The target was the bacterial ATP-dependent Clp protease adapter protein ClpS.

Target sequence: MGASTSTIQKTRVKVKEPKRYKVIMHNDDFTSMEFVIFVLMNIFNKNEMEANDLMMKVHKGGSAIVGTYSYDIAKSKMEKTTALARQEGFPFKVTIEVV

Starting nanobody, numbered sequentially along the chain rather than by an antibody scheme: EVQLVESGGGVVQPGGSLRLSCAASGFTFSNHFMSWVRQAPGKGPEWVSSITPSGSGTYYADSVKGRFTISRDNSKNTLYLQMNSLRPEDTALYYCAREHRIGPAAIDKSSQGTLVTVSS

Backbone model:
């Protein structure tokens, strides 16, 4: 009677790819252009030209998608931006949406 | 005192060209987004074009893209608008403006305006 060898077969469960979330900046009448550019460069890692373009989209178009991330990253960037805005006294609105 | 003084308006035939200038004083011109705004008779203000503080980025309303060119010379504290292929609907009071905030109430200083009339 031969020795039984059990092989632990790793069941490959297909993990559903995480949903991606777009971060959206919204227009208002109080937030400075300088603040919006600062956030785009320092929180969303945009270069100066990209930040200017996105700020102008918010300014003239009402809102702009400024990045797409996993949920946790999108939420973290939204929350950090909102906290900085409130610290400066700005009502700047940032939201996230599933792609 | 912050001053914006524009010039270069006039009467021109359809298809013609004009160049507007706006001389700035009393603030650090090179630190500000600048814009051109127009107001046609009986209408509200219409944004025409904006330019970044360095001049590296330019933005246009759809109605003027490809016909108008905004520029600036920071060494002369002067903003420009080159208007080509002018149409009767471009007839308006044109003024330059300094922008500071996002949103519809972004302008914190503007010039008095120069009239551009496009008619046969």
């Amino acid at each position: 009677m031969g020795a039984s060898t059990s092989t632990i077969q790793k069941t490959r469960v297909k993990v559903k790819e995480p949903k991606r979330y777009k971060v959206i900046m919204h227009n208002d009448d109080f937030t400075s252009m300088e603040f919006v550019i600062f956030v785009l460069m320092n929180i969303f890692n945009k270069n100066e030209m990209e930040a200017n373009d996105l700020m102008m989209k918010v300014h003239k178009g009402g809102s702009a998608i400024v990045g797409t991330y996993s949920y946790d990253i999108a939420k973290s960037k939204m929350e950090k931006t909102t906290a900085l805005a409130r610290q400066e006294g700005f009502p700047f609105k940032v939201t996230i949406e599933v792609v | 005192e912050v001053q914006l003084v524009e010039s270069g308006g006039g009467v021109v035939q359809p298809g013609g060209s004009l160049r507007l200038s706006c001389a700035a004083s009393g603030f650090t011109f090179s630190n500000h987004f600048m814009s051109w705004v127009r107001q046609a008779p009986g209408k509200g203000p219409e944004w025409v074009s904006s330019i970044t503080p360095s001049g590296s980025g330019t933005y246009y309303a759809d109605s003027v893209k490809g016909r108008f060119t905004i520029s600036r010379d920071n060494s002369k504290n002067t903003l420009y608008l080159q208007m080509n292929s002018l149409r009767p609907e471009d007839t308006a009071l044109y003024y330059c403006a300094r922008e500071h905030r996002i949103g519809p109430a972004a302008i914190d200083k503007s010039s008095q305006g120069t009239l551009v009339t496009v008619s046969s």

All structures and binding outcomes here are computed predictions, with no experimental measurements behind them.

## Step 1: S50N+R101W+I102S

The first step changed Ser50 in the binder's CDR2, and Arg101 and Ile102 in CDR3. Ser50 had grazed target Met56 and Lys60, while Arg101 had rested on target Phe30 and hydrogen-bonded to its backbone. Ile102 had nestled among target Asn27, Asp28, Thr31, Met33, Val36, Met55, His59 and Phe92, with a backbone hydrogen bond to Thr31.

The prediction for this trio: much weaker affinity for the target. No reliable binding pose emerged, and the starting design was kept. Serine may have been too small and polar for the pocket around Ile102, but any of the three mutations could have contributed.

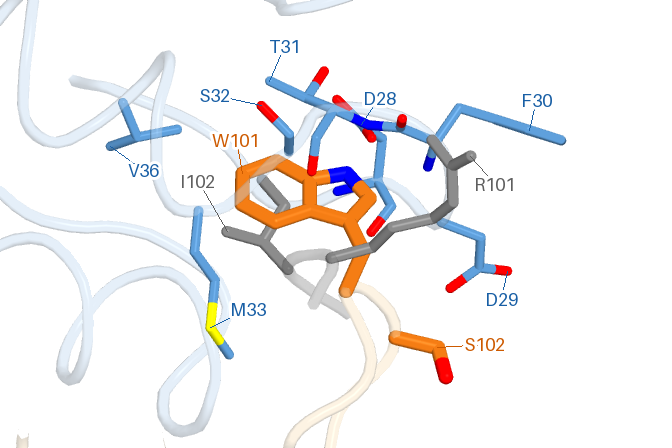
R101W+I102S overlaid on the earlier pose near target Phe30, Thr31 and Met33, with old side chains gray, new ones orange and target residues blue. Dashes in these pictures mark polar contacts in a single prediction; the text follows the consensus of the predictions, so the two can differ.

## Step 2: H100K

Binder His100, in CDR3, had formed a backbone-to-backbone hydrogen bond with target Met33.

The binder bearing H100K was predicted to engage the target more tightly than the starting design, and became the best design so far. Lys100 made the same backbone bond, so the contacts did not explain the gain.

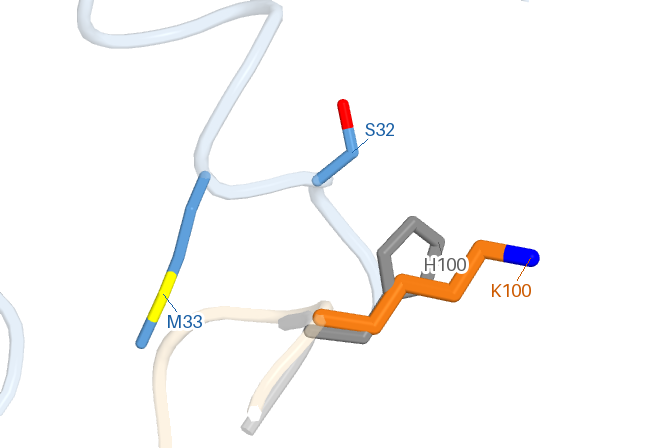
H100K beside target Ser32 and Met33.

## Step 3: I102Y

Tyrosine, with its aromatic ring and hydroxyl, replaced binder Ile102 in the pocket lined by target Met33, Val36, Met55 and Phe92.

I102Y was expected to weaken binding greatly and was dropped. The variant could not be placed on the target with confidence. The long, rigid side chain probably did not fit a space that had accommodated a compact, branched one.

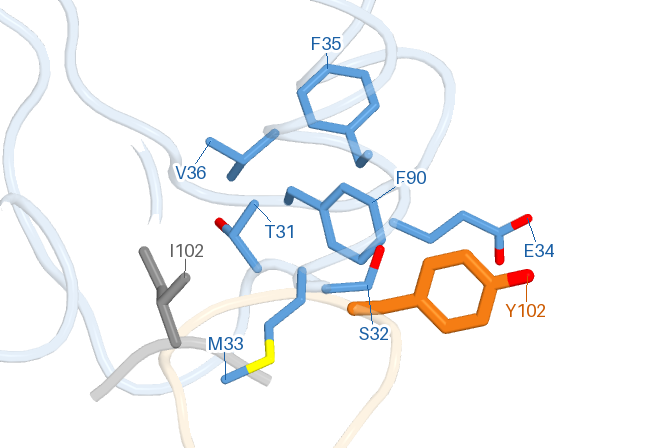
I102Y superimposed on the earlier pose, near target Met33, Phe35 and Val36.

## Step 4: I102H

Binder Ile102 next became histidine, a smaller and more polar ring than tyrosine's. Besides its hydrophobic neighbors, the isoleucine had touched target Asn27, Asp28, Thr31 and His59.

For I102H, the computed result was a large loss of affinity, and isoleucine stayed. The binding pose was uncertain. Burying histidine likely meant stripping water from its ring nitrogens without supplying well-placed partners in return.

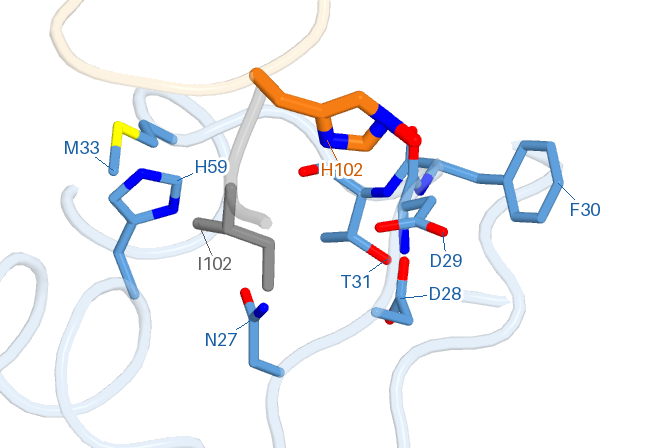
I102H among target Asn27, Asp28, Thr31, Met33 and His59.

## Step 5: I102Q

Glutamine put a flexible chain with an amide tip where binder Ile102 had pressed against target Met33, Val36 and Phe92.

The binder bearing I102Q was predicted to hold the target far less tightly than the best design so far, and was set aside. It too lacked a dependable pose. Flexibility did not rescue a polar side chain, which suggested that the pocket needed hydrophobic character as well as a fitting shape.

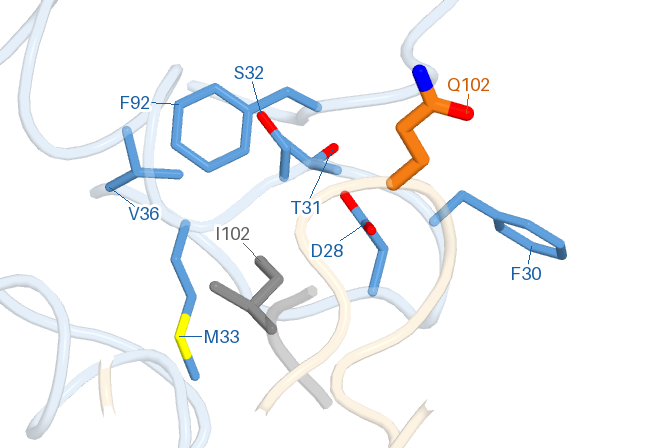
I102Q laid over the earlier pose, with target Met33, Val36 and Phe92.

## Step 6: F33I

In CDR1, binder Phe33 had lain against target Met33, Ile37, Asn52, Met55 and Met56, a largely hydrophobic patch on the helices. Isoleucine kept the position nonpolar but removed the ring.

F33I was expected to weaken binding severely and was not retained. No convincing complex was obtained. Hydrophobicity alone seemed insufficient here, perhaps because a broad aromatic face covers more of the patch and interacts well with methionine sulfur.

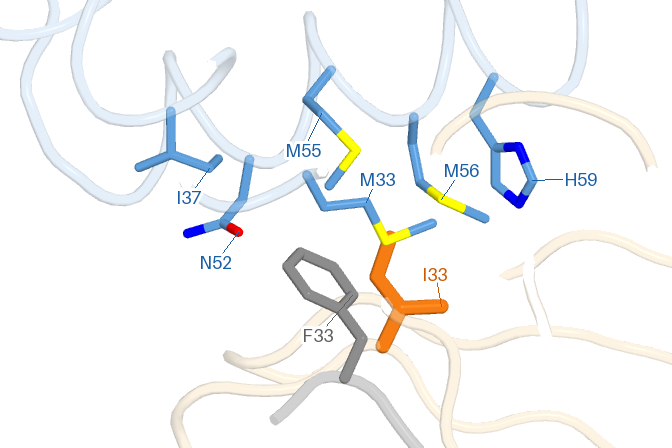
F33I facing target Met33, Ile37, Met55 and Met56.

## Step 7: K100F

Phenylalanine replaced binder Lys100, whose link to the target was its backbone hydrogen bond with Met33.

The prediction for K100F: weaker affinity, so lysine remained. Phe100 preserved that bond, as histidine and lysine had, leaving the difference unexplained by contacts. One possibility was that this side chain faced solvent, where charged lysine would be more comfortable than either ring.

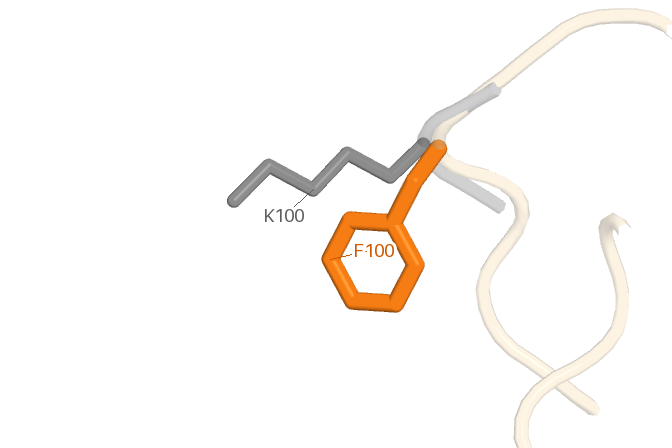
K100F, with no target residue close enough to be drawn.

## Step 8: F33W+A106S

This step enlarged binder Phe33, which had covered the helical patch around target Met33, Met55 and Met56. It also added a hydroxyl to CDR3 Ala106, which had only brushed target Met33 and His59.

The binder bearing F33W+A106S was predicted to bind more tightly than the best design so far, and both mutations were carried forward. Trp33 touched the same residues as phenylalanine, Ser106 skimmed target His59, and binder Tyr59 gained a hydrogen bond to the backbone of target Asp53. The larger ring plausibly covered the methionines more fully, although its effect was not separated from that of A106S.

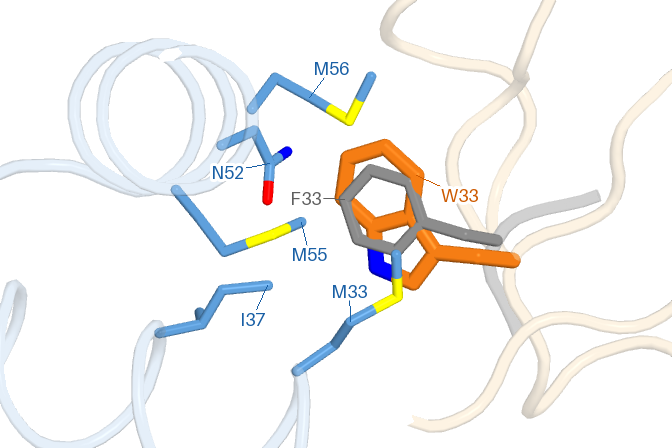
F33W against target Met33, Ile37, Asn52, Met55 and Met56.

## Step 9: S50Q

Binder Ser50, at the start of CDR2, had scarcely reached target Met56. Glutamine lengthened the side chain while keeping it polar.

S50Q was expected to improve binding and joined the best design so far. Gln50 now leaned on target Met56. This added packing apparently outweighed the loss of binder Trp33's contact with target Ile37 and of binder Glu99's hydrogen bond to target His59.

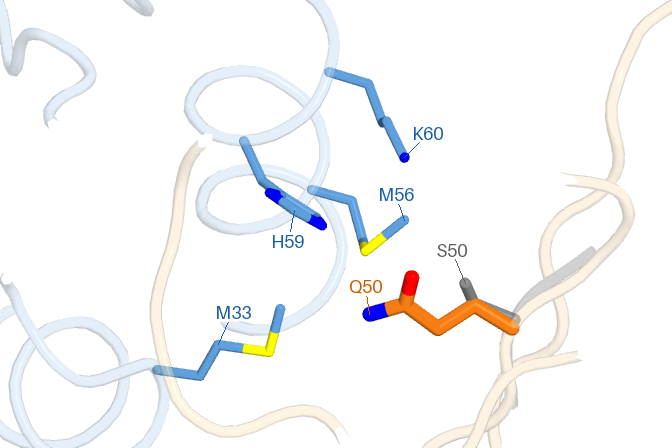
S50Q near target Met56, His59 and Lys60.

## Step 10: R101G

Glycine removed the side chain of binder Arg101, which had been lying along Asp29 and Phe30 in a target loop.

For R101G, the modelled affinity fell sharply, and arginine was kept. Gly101 made only glancing contacts, and its neighbors rearranged. Binder Ile102 gained packing against target Met33 and traded its packing against target His59 for a backbone hydrogen bond. Binder Gly103 lost its bond to target Asn27, while target Asp29 lost contact with binder Pro104 and bonded to the backbone of binder Ala105. The new contacts presumably could not offset the missing side chain and a floppier CDR3.

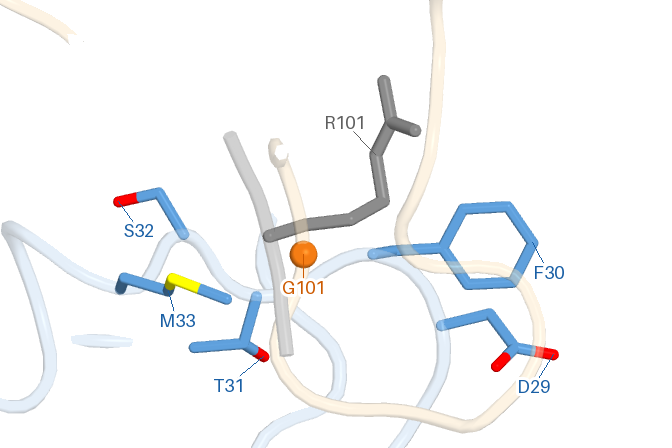
R101G alongside target Asp29, Phe30 and Thr31.

## Step 11: K100M+I102N+G103S

Three binder CDR3 residues changed together. Lys100 had bonded to the backbone of target Met33, Ile102 had filled the pocket, and the Gly103 backbone had hydrogen-bonded to target Asn27, Asp28 and His59.

The binder bearing these mutations was predicted to engage far less tightly than the best design so far, and was discarded. Its placement was unreliable. A polar asparagine at 102 could have been enough, judging from I102Q, but the individual effects were not resolved.

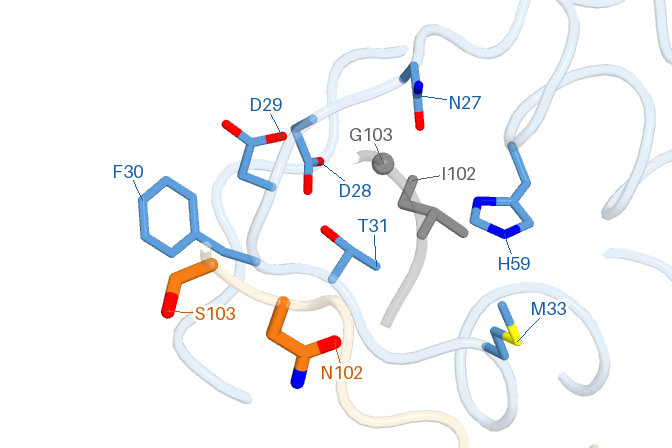
I102N+G103S overlaid on the earlier pose, near target Asn27, Asp28, Met33 and His59.

## Step 12: I102Y

Tyrosine was tried at binder position 102 again, now alongside Trp33, Gln50 and Ser106. In this setting Ile102 had contacted target Asn27, Asp28, Thr31, Val36, Met55, His59 and Phe92.

I102Y was again expected to weaken binding greatly, and was rejected. As in step 3, there was no trustworthy pose. The gains elsewhere had apparently done nothing to make room for a ring in this pocket.

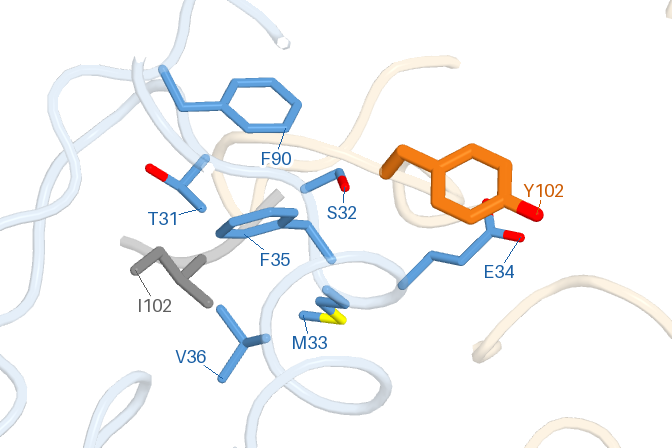
I102Y placed on the earlier pose, beside target Thr31, Met33 and Val36.

## Step 13: W33Y+Q50S

Binder Trp33, which had touched target Met33, Asn52, Met55 and Met56, became tyrosine. Binder Gln50, also resting on target Met56, reverted to serine.

The prediction for this pair: much lower affinity, so neither mutation was kept. Tyr33 still met target Met33 and Met55 and hydrogen-bonded to Asn52, and binder Glu99 regained its bond to target His59. However, Tyr33 no longer covered target Met56, and Ser50 hardly reached it. Both mutations thus withdrew packing from the same methionine, a loss that the added hydrogen bonds seemingly could not repay.

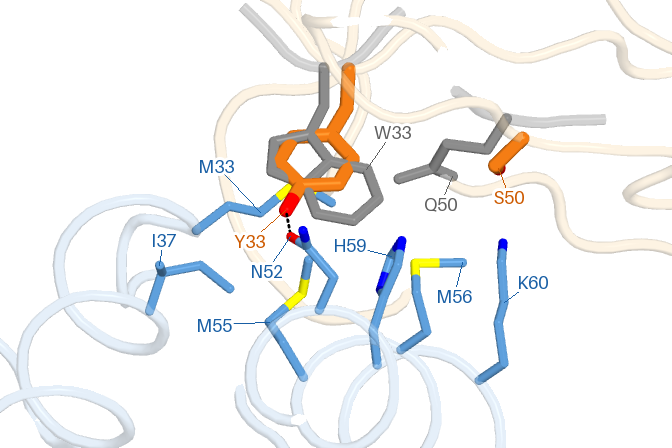
W33Y+Q50S with target Met33, Asn52, Met55 and Met56.

## Step 14: Y59R

Binder Tyr59, on the strand leaving the CDR2 loop, had lain against target Asp53 and Met56 and hydrogen-bonded to both the side chain and backbone of Asp53. Arginine introduced a positive charge there.

The binder bearing Y59R was predicted to bind far less tightly than the best design so far, and tyrosine stayed. Arg59 formed a salt bridge with target Asp53 and still touched Met56. Meanwhile, binder Trp33 left target Met56, gained contact with Glu34 and Ile37, and exchanged packing against Asn52 for a hydrogen bond. The salt bridge was probably poor compensation for tyrosine's close fit and the disturbance to Trp33.

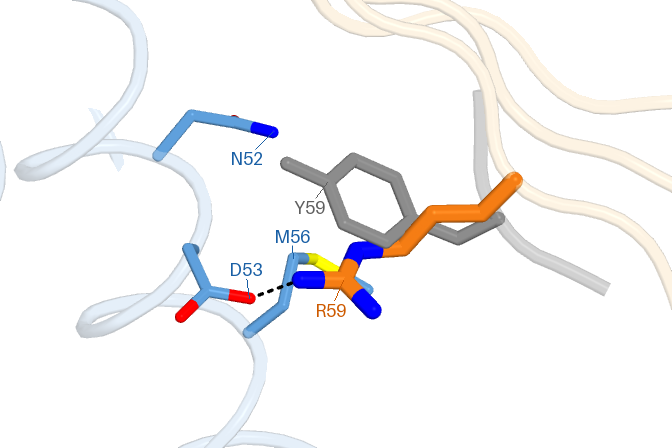
Y59R opposite target Asn52, Asp53 and Met56.

## Step 15: Y59I+I102Q+A105Y

This step altered binder Tyr59, the partner of target Asp53 and Met56, and binder Ile102 in the pocket. It also enlarged CDR3 Ala105, which had just grazed target Asp29.

The combination was expected to weaken binding drastically and was not adopted. No credible pose was found. I102Q had already been damaging alone, and losing tyrosine's hydrogen bonds may have added to the cost. The effect of A105Y could not be read.

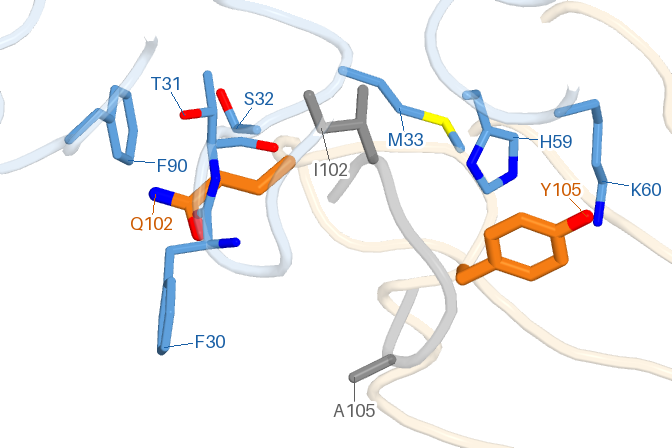
I102Q+A105Y superimposed on the earlier pose, with target Phe30, Met33, His59 and Lys60.

## Step 16: S54G

Binder Ser54, in the CDR2 loop, had made only faint contact with target Glu48.

For S54G, predicted affinity was about unchanged, and the best design so far kept its serine. Gly54 had no persistent contact with the target. There was probably little to lose at this edge of the interface.

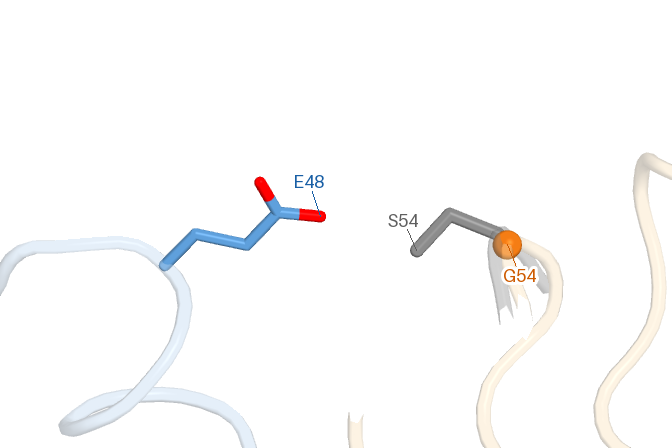
S54G near target Glu48.

## Step 17: T52S+S56R+A105N

In the binder's CDR2, Thr52 had rested on target Asn52, and Ser56 had lightly touched target Glu48 and Asn52. In CDR3, Ala105 had brushed target Asp29.

The binder bearing T52S+S56R+A105N was predicted to engage more tightly than the best design so far, and took its place. Binder Arg56 formed a salt bridge with target Glu48, and binder Ser54 gained a hydrogen bond to the same glutamate. Target Asn52 kept only light contact with binder Ser52 but now met binder Tyr59, while binder Asn105 remained marginal. Charge pairing at Glu48 was a plausible source of the gain, though none of these mutations was tested alone.

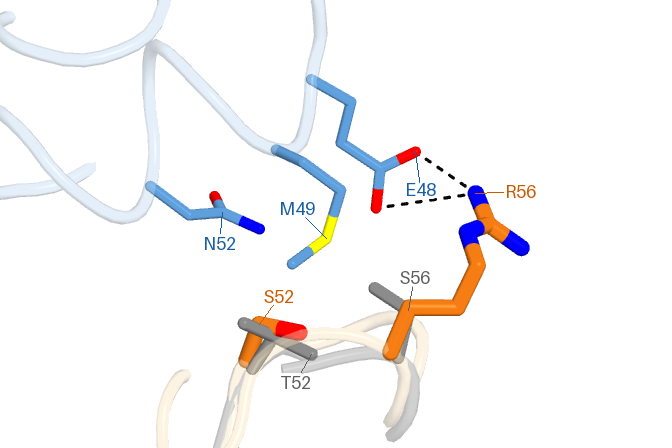
T52S+S56R beside target Glu48, Met49 and Asn52.

## Step 18: Q50L+G57T+I102R

Binder Gln50 had leaned on target Met56, and CDR2 Gly57 had skimmed target Met49 and Asn52. Binder Ile102 still occupied the pocket by target Met55 and Phe92.

Q50L+G57T+I102R was expected to weaken binding greatly and was dropped. The variant had no well-defined position on the target. Forcing a long, charged arginine into the pocket was the likeliest cause, which left the merits of Q50L and G57T unknown.

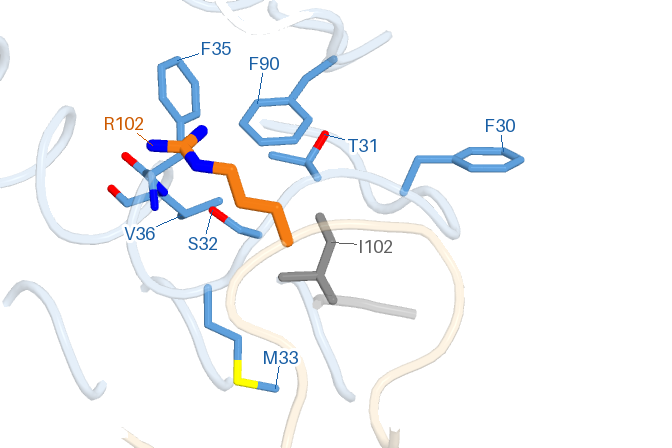
I102R laid over the earlier pose, near target Met33, Phe35 and Val36.

## Step 19: G103D

Binder Gly103 had used its backbone to hydrogen-bond with target Asn27, Asp28 and His59. Aspartate added a negatively charged side chain at this point in CDR3.

The prediction for G103D: a large drop in affinity, so glycine remained. The complex could not be modelled reliably. A side chain may have crowded this close backbone approach, and its charge may have been repelled by target Asp28 and Asp29.

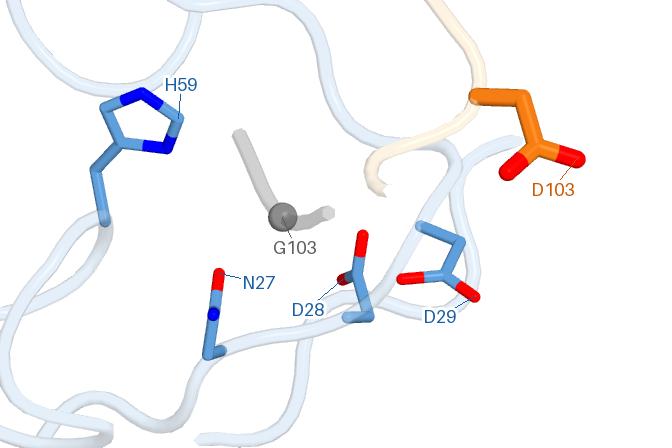
G103D overlaid on the earlier pose, among target Asn27, Asp28, Asp29 and His59.

## The final design and what ClpS favored

The best design overall came from step 17. It carried F33W+S50Q+T52S+S56R+H100K+A105N+A106S and was predicted to bind far better than the starting nanobody, through a confidently modelled interface.

Final sequence: EVQLVESGGGVVQPGGSLRLSCAASGFTFSNHWMSWVRQAPGKGPEWVSQISPSGRGTYYADSVKGRFTISRDNSKNTLYLQMNSLRPEDTALYYCAREKRIGPNSIDKSSQGTLVTVSS

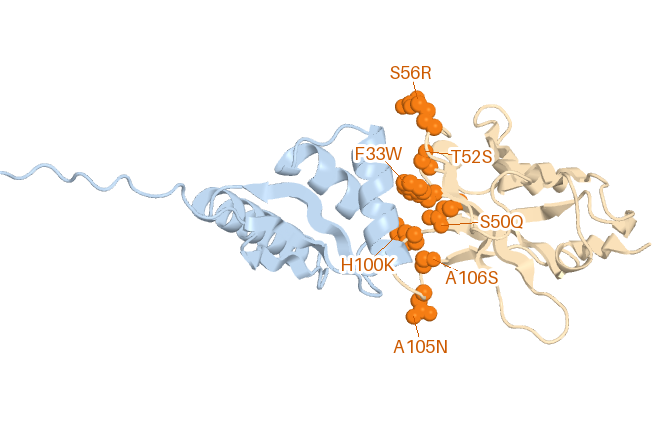
The whole final complex, with the target pale blue, the binder pale orange and side chains that differ from the start as orange spheres.

Above all, the predictions favored a compact, aliphatic isoleucine at binder position 102, in the pocket by target Met55, His59 and Phe92. Every variant that replaced it fared far worse, although other aliphatic residues went untested. Around it, they favored Gly103 for close backbone hydrogen bonding, Arg101 against target Asp29 and Phe30, and lysine over a ring at binder position 100.

On the target's helices, the predictions favored a large aromatic residue at binder position 33, joined by Gln50 and Tyr59 in covering target Met56, with Tyr59 also hydrogen-bonding to target Asp53. At the rim, the favored design paired binder Arg56 and Ser54 with target Glu48.

The changes to avoid, by these predictions, were polar, charged or ring-bearing side chains at binder position 102, glycine at 101, aspartate at 103 and loss of the ring at 33. Variants that gained a hydrogen bond or salt bridge while giving up packing against target Met56 were also expected to bind much more weakly.